# Tuning a minibinder against a ribosomal-protein-alanine N-acetyltransferase

The target is ribosomal-protein-alanine N-acetyltransferase from Pseudoteredinibacter isoporae, or possibly one domain of it. The site is mostly helical, with a short adjoining loop, and mixes hydrophobic side chains with polar and acidic ones.

Target sequence: MIVKPLAINHLQALLQFELENRAWFESLIEPRGDDFYTLDGVAAHIGEWVEKVHQGRAYSVLLFDEDVVVARGNLKGISDGSAEVGYRVAQQQGSKGLASLCLSHLISEARNTFKLRELQARVLDNNPASFRVLQKQGFEKFECLPESINIQGQDWNCVGLRKFPL

Starting binder, 82 residues: SERASAEDAKVLDAFMEILQEEHPGLRPKNLVRIALFLIRNPGALREFERIFKENSDPEVVAEKMEKILREHGLDIKFTADQ

Modelled complex:
């Protein structure tokens, strides 16, 4: 398992990862839309993240098993000692602890590289597995967010979690 | 407009990796701009591969690629002073 910074030479591997897991992710997370699932869309997406990383406002990595992306992890909105953490794990990899490994990596970077004091996460209440992963790593509920998210015709509440101090 | 295929994506990834290795001074945002250009112009990717195969001098390769990019509105230099 190798962690690499998100870069444009990962375009094919990232597109394949997102395509293969599209239905799985769309059952748990707000959909990205059809335009994303093209070489152009993913390349533009990588460009947006690369720019935010350059500005010091984000951090983004891919987890590789050989040449195959098996997970991705992000810190976004890096500002004032805080950031939001996010990750996605391939459905086939769900029993291998990759969510915990990815989250541990992000916490380490947030603490040691970015010197953050706090991390936040948002999880829809249709995803108890992600909630459990976050809690095991010291995240606690701190709010119910006011908006709900419609996934496949059903509304789900968004729960805010926080790890503080980091 | 026509988009590159999945197999073109593998060729593109390999090419972008080589470009980054040979021209480490290219900033990540310019690599993305080049990649988007090549996705939107698959014939240009094949032209860049041809330039690479037909020329052994890295400076000549860089100049020919820079010229093509400039003709399409991308003023990117592959030299160390970029």
């Amino acid at each position: 398992m190798i962690v690499k910074p998100l870069a444009i030479n990962h375009l094919q591997a990232l597109l394949q990862f997102e395509l293969e897991n599209r239905a799985w992710f769309e059952s748990l997370i707000e959909p990205r839309g059809d335009d994303f699932y093209t070489l152009d869309g993913v390349a533009a997406h990588i460009g947006e993240w690369v720019e935010k990383v350059h500005q010091g406002r984000a951090y983004s990595v891919l987890l590789f098993d050989e040449d195959v992306v098996v997970a991705r992890g992000n810190l976004k909105g890096i500002s004032d000692g805080s950031a939001e953490v996010g990750y996605r794990v391939a459905q086939q990899q769900g029993s291998k602890g990759l969510a915990s490994l990815c989250l541990s990596h992000l916490i380490s970077e947030a603490r040691n590289t970015f010197k953050l004091r706090e991390l936040q996460a948002r999880v829809l209440d249709n995803n108890p597995a992600s909630f459990r992963v976050l809690q095991k790593q010291g995240f606690e509920k701190f709010e119910c967010l006011p908006e709900s998210i419609n996934i496949q015709g059903q509304d789900w509440n968004c729960v805010g979690l926080r790890k503080f101090p980091l | 407009s026509e988009r590159a295929s999945a197999e073109d994506a593998k060729v593109l990834d390999a090419f972008m990796e080589i470009l980054q290795e040979e021209h480490p001074g290219l900033r990540p945002k310019n690599l993305v701009r080049i990649a988007l250009f090549l996705i939107r112009n698959p014939g240009a990717l094949r032209e860049f591969e041809r330039i690479f195969k037909e020329n052994s001098d890295p400076e000549v390769v860089a100049e020919k690629m820079e010229k093509i990019l400039r003709e399409h509105g991308l003023d990117i230099k592959f030299t160390a002073d970029q």

From the binder's first helix, Ala9 rests against target Gln12 and Leu39, while Asp13 meets target Asn9 and hydrogen-bonds to the backbone of target Gln12. From the second, Val32, Ala35, Leu36 and Ile39 cover target Ile8, Leu11, Leu39, Asp40, Ala43 and Gly47, and binder Arg40 forms a salt bridge with target Asp40.

Each round makes swaps in the template, the best binder so far. All structures and changes in binding are predictions, not measurements.

## Round 1

Glu17 to Ser with Val32 to Met is predicted to impair binding. Glu17 only grazes target Asn9, whereas Val32 sits against target Ile8 and Gly47. The variant has no reliable pose. Methionine may be too long for that spot, but the swaps cannot be separated.

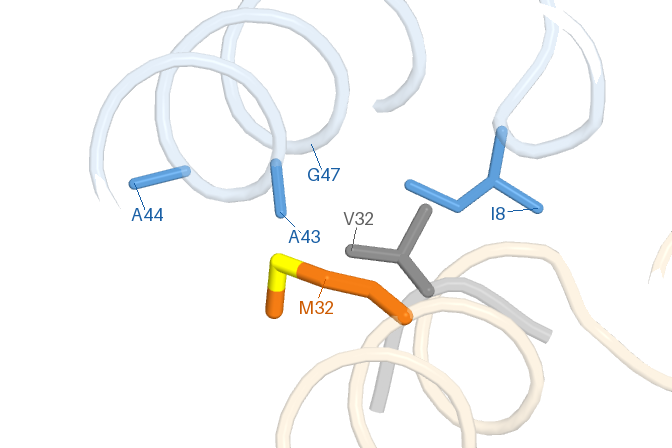
Val32 to Met near target Ile8, Ala43, Ala44 and Gly47, with the old side chain gray, the new one orange and target residues blue. Only one of the repeated predictions is pictured each time, with dashes for its possible hydrogen bonds; the text follows the consensus of the predictions, so the two can differ.

## Round 2

With Met16 to Ile, Pro28 to Ile and Ile39 to Phe, the design is predicted to bind more weakly, and its placement becomes uncertain. In the template, the first two positions make only glancing contacts, while Ile39 nestles against target Leu11, Leu39 and Asp40. Crowding by the aromatic ring is one possible cause.

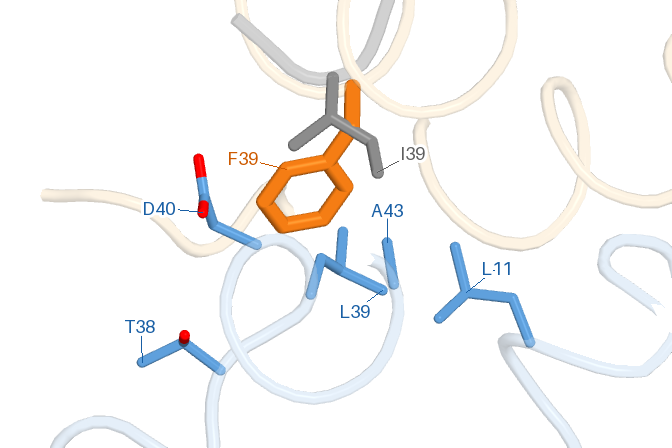
Ile39 to Phe, laid onto the earlier pose, beside target Leu11, Leu39, Asp40 and Ala43.

## Round 3

Ala9 to Glu and Arg40 to Met are together predicted to impair binding. No dependable pose emerges. The pair would put a charge beside the hydrophobic target Leu39 and remove the salt bridge to target Asp40, and either could matter.

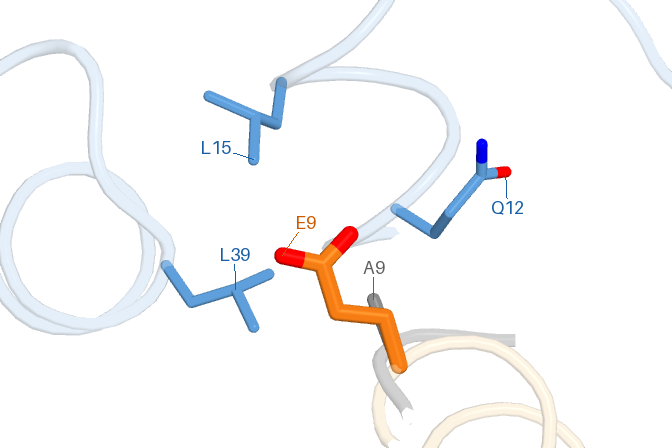
Ala9 to Glu, laid onto the earlier pose, with target Gln12, Leu15 and Leu39.

## Round 4

A lone swap, Ile39 to Leu, is predicted to weaken binding, and the binder can no longer be placed with confidence. Leucine keeps the size and hydrophobicity but moves the branch point, so the surface formed by target Leu11, Leu39 and Asp40 appears sensitive to shape.

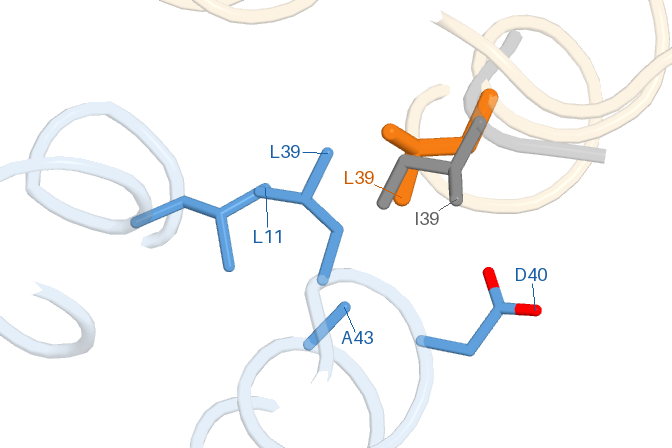
Binder Ile39 to Leu beside target Leu11, Leu39, Asp40 and Ala43.

## Round 5

Ala9 to Val, Lys10 to Trp and Arg40 to Lys give a design predicted to bind more weakly, with an unresolved pose. Lys10 has no lasting target contact, and position 40 keeps its charge. Suspicion falls on valine, a bulkier residue and poorer helix former, against target Gln12 and Leu39, though it is not tested alone.

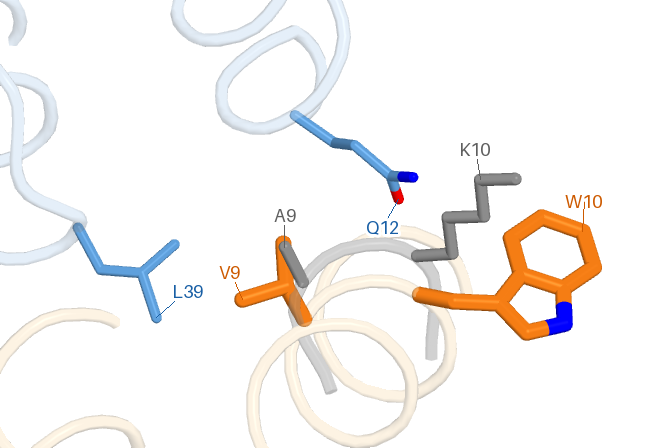
Ala9 to Val and Lys10 to Trp, with target Gln12 and Leu39.

## Round 6

Combining Leu36 to Asp with Arg40 to Ser is predicted to impair binding. The variant finds no convincing pose. It gives up the leucine covering target Ala43 and the arginine paired with target Asp40, and its new carboxylate may repel that aspartate.

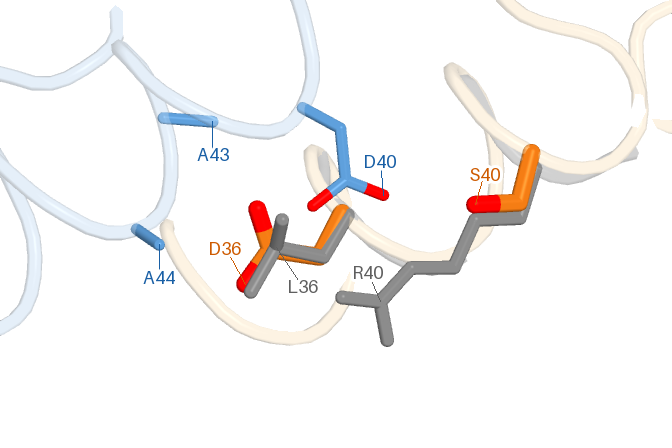
Leu36 to Asp and Arg40 to Ser, laid onto the earlier pose, near target Asp40, Ala43 and Ala44.

## Round 7

Ser5 to Thr is predicted to improve binding and enters the template. Either residue, in the binder's opening loop, merely brushes target Leu39. Elsewhere, binder Arg27 gains a salt bridge to target Glu51, which may help, though the contacts do not explain how an added methyl brings it about.

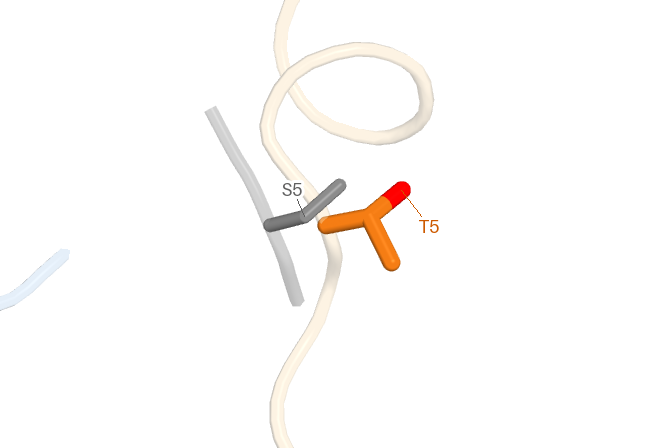
Ser5 to Thr, with no target residue near enough to draw.

## Round 8

With Asp13 to Ser, the design is predicted to bind more tightly and becomes the template. Serine keeps the hydrogen bond to the backbone of target Gln12 but gives up aspartate's packing against target Asn9, Leu11 and Gln12. Binder Arg27 also lets go of target Glu51 and His54, and binder Pro28 eases off target Val50. A neutral hydroxyl may supply the hydrogen bond without the cost of stripping water from a charge.

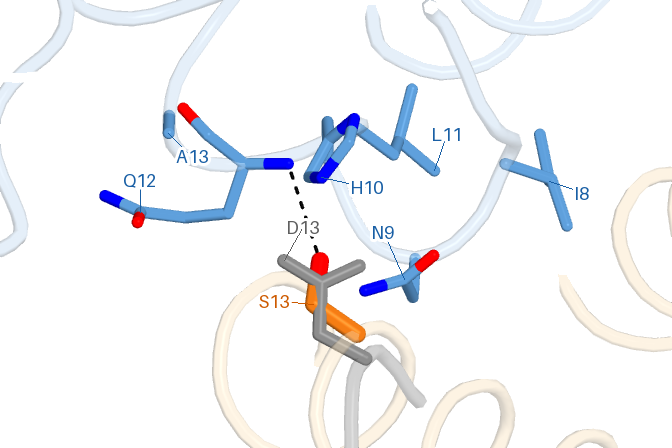
Asp13 to Ser among target residues Ile8 through Ala13.

## Round 9

Ala4 to Leu leaves predicted binding about the same, so the template stands. This loop position goes from skimming target Leu39 to lying against it, but the extra hydrophobic contact brings no evident benefit.

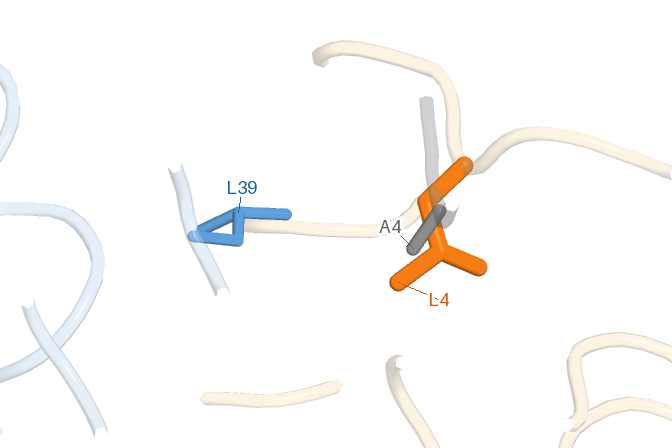
Ala4 to Leu beside target Leu39.

## Round 10

Pro28 to Leu is predicted to impair binding. Both residues hardly reach target Val50, so the contacts offer no explanation. Proline may help set the geometry early in the second helix.

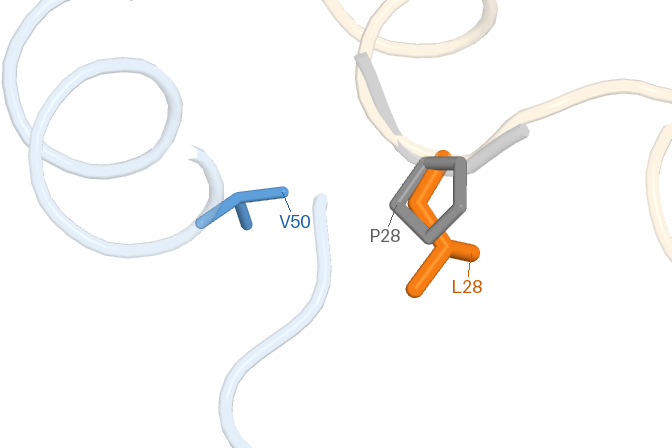
Pro28 to Leu near target Val50.

## Round 11

Ala9 to Leu, Leu12 to Phe and Arg40 to Glu are predicted to impair binding severely. Position 9 keeps target Gln12 but loses Leu39, position 12 drifts from target Leu11 toward Ile8 and Asn9, and the salt bridge to target Asp40 disappears. The binder shifts, with Ser13 trading the backbone of target Gln12 for that of Asn9. Added bulk on the first helix and charge repulsion on the second could both contribute.

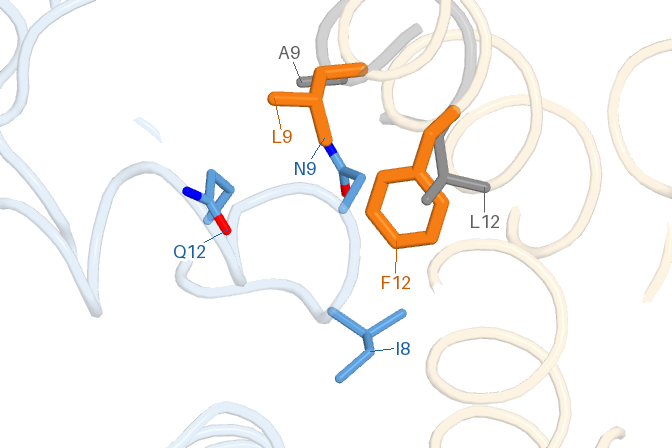
Ala9 to Leu and Leu12 to Phe near target Ile8, Asn9 and Gln12, with the old binder laid onto the new pose.

## Round 12

Arg3 to Leu plus Gln20 to Ile is predicted to improve binding, and both are carried forward. In the loop, position 3 just exchanges a faint contact with target Thr38 for one with Leu39. On the first helix, Ile20 settles against target Asn9, which glutamine only grazed, and elsewhere binder Leu36 gains contact with target Asp40. The closer packing is a plausible cause, although neither swap is isolated.

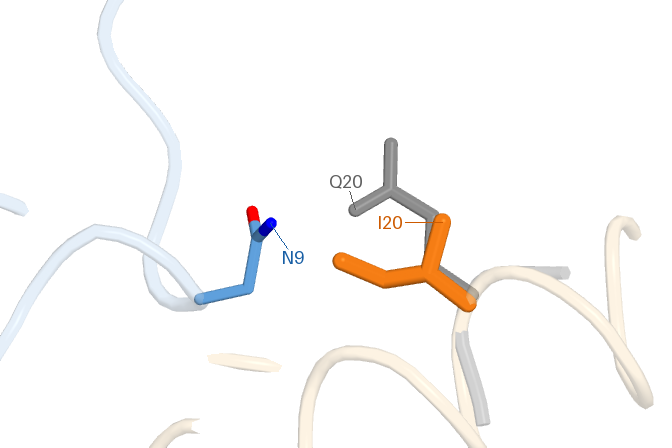
Gln20 to Ile beside target Asn9.

## Round 13

Given Ala9 to Gln and Leu12 to Tyr, the design is predicted to bind far more weakly. Position 9 loses target Leu39, and tyrosine only skims target Leu11, where leucine sat snugly. The pose moves, and although the second helix gains contacts, binder Ser13 loses its hydrogen bond while Met16 and Ile20 come away from target Ile8 and Asn9. The larger side chains seem to lever the first helix out of place.

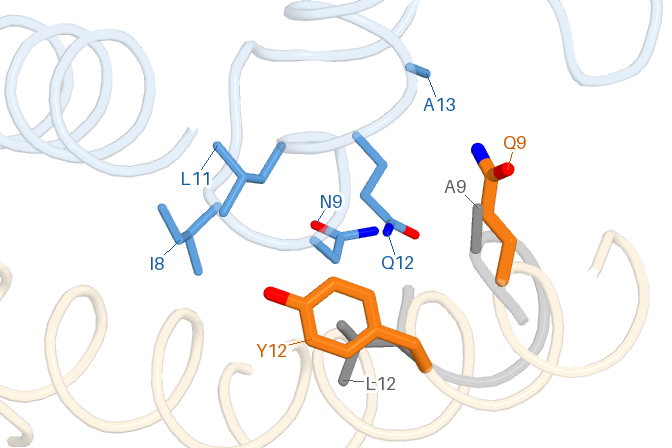
Ala9 to Gln and Leu12 to Tyr near target Ile8, Asn9, Leu11 and Gln12, with the old binder laid onto the new pose.

## Round 14

Ala4 to Leu, Ala9 to Gln and Ile68 to Val are predicted to impair binding greatly. Position 68, in the fourth helix, stays out of the interface. As the binder shifts, its opening loop engages target Gln12 and Leu39, but Gln9 misses that leucine, binder Leu12 and Ile20 lose their packing, and Ser13 loses its hydrogen bond. The resemblance to round 13 points to Gln9 without proving it responsible.

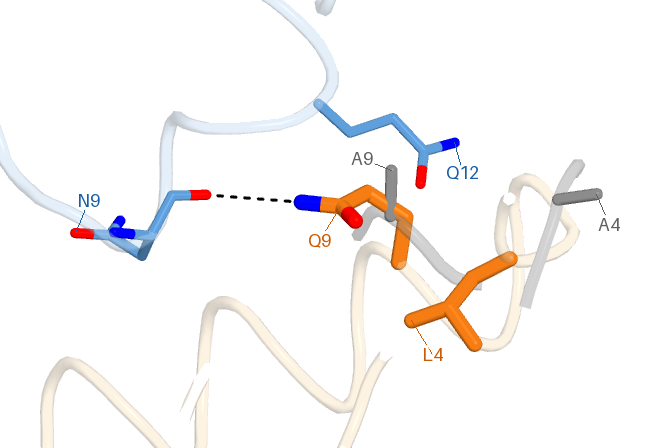
Ala9 to Gln and Ala4 to Leu near target Asn9 and Gln12, with the old binder laid onto the new pose.

## Round 15

Ala14 to Ser makes no appreciable difference to predicted binding and is not kept. Although on the first helix, neither residue engages the target consistently, which probably explains the tolerance.

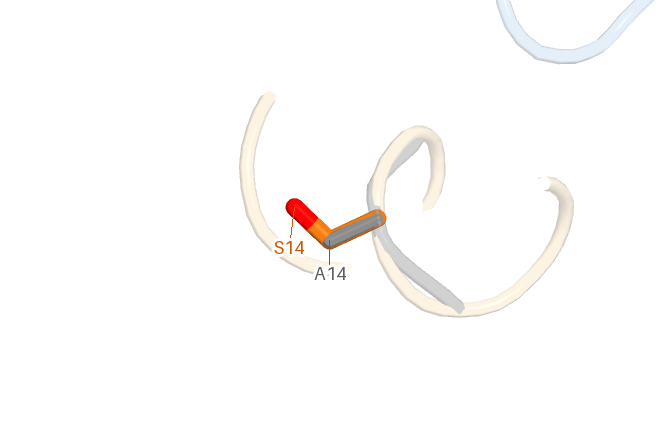
Ala14 to Ser, with no target residue close enough to show.

## Round 16

The variant carrying Ala9 to Gln, Leu12 to Tyr and Phe15 to Ile is predicted to bind much more weakly, and has no trustworthy pose. Phe15 makes no persistent target contact, and replacing it fails to rescue the pair from round 13, which probably again crowds target Leu11, Gln12 and Leu39.

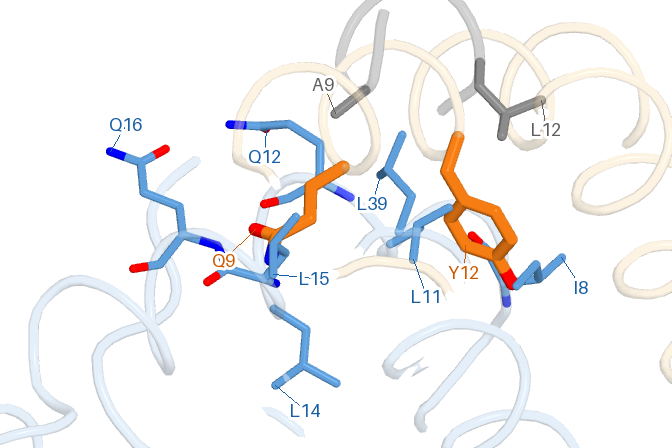
Ala9 to Gln and Leu12 to Tyr, laid onto the earlier pose, near target Ile8, Leu11, Gln12 and Leu39.

## Round 17

Asn30 to Ser, Arg40 to Lys and Glu49 to Lys are predicted to improve binding, and all enter the template. Positions 30 and 49, in the second and third helices, have no stable target contact before or after. Lys40 does not keep the salt bridge to target Asp40, and binder Ala9 loses its packing on target Leu39. The contacts do not explain the gain, though a more positive binder might suit the site's acidic residues.

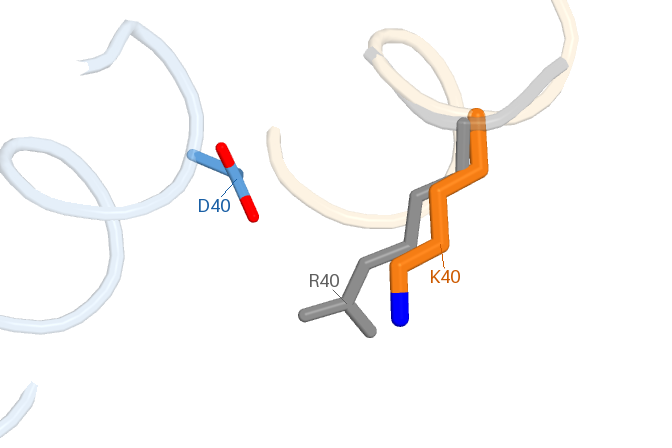
Binder Arg40 to Lys near target Asp40.

## What this target wants from a binder

The best design comes from round 17 and is predicted to bind far more tightly than the start. It carries Arg3 to Leu, Ser5 to Thr, Asp13 to Ser, Gln20 to Ile, Asn30 to Ser, Arg40 to Lys and Glu49 to Lys, and its interface is modelled with confidence.

Final sequence: SELATAEDAKVLSAFMEILIEEHPGLRPKSLVRIALFLIKNPGALREFKRIFKENSDPEVVAEKMEKILREHGLDIKFTADQ

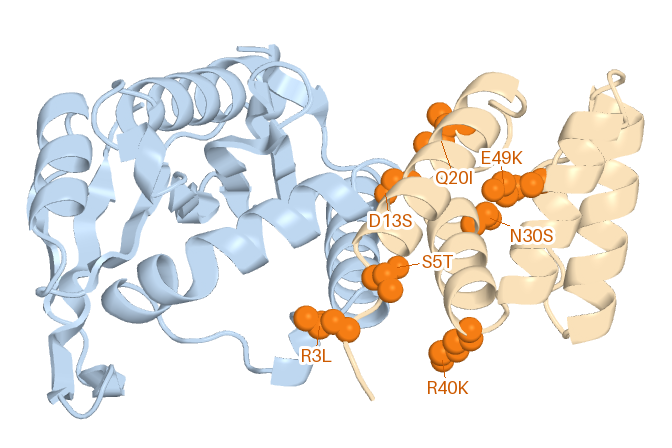
The final complex, with the target pale blue, the binder pale orange and side chains that differ from the start as orange spheres.

The predictions favor two closely fitting, mostly hydrophobic helices. On the first, that means a small Ala9 against target Gln12, an aliphatic Leu12 on target Leu11, a neutral Ser13 bonded to the backbone of target Gln12, and nonpolar Met16 and Ile20 over the target loop at Ile8 and Asn9. On the second, compact Val32 and Ala35 cover target Ile8, binder Leu36 covers target Ala43, and beta-branched Ile39 fits against target Leu39 and Asp40. Thr5 and Pro28 are preferred at the binder's margins, while the salt bridges appear dispensable.

The predictions argue against replacing binder Ile39, even with leucine. They also disfavor larger residues at binder positions 9, 12 and 32 and acidic ones facing target Asp40, although those swaps are only ever tested in combination.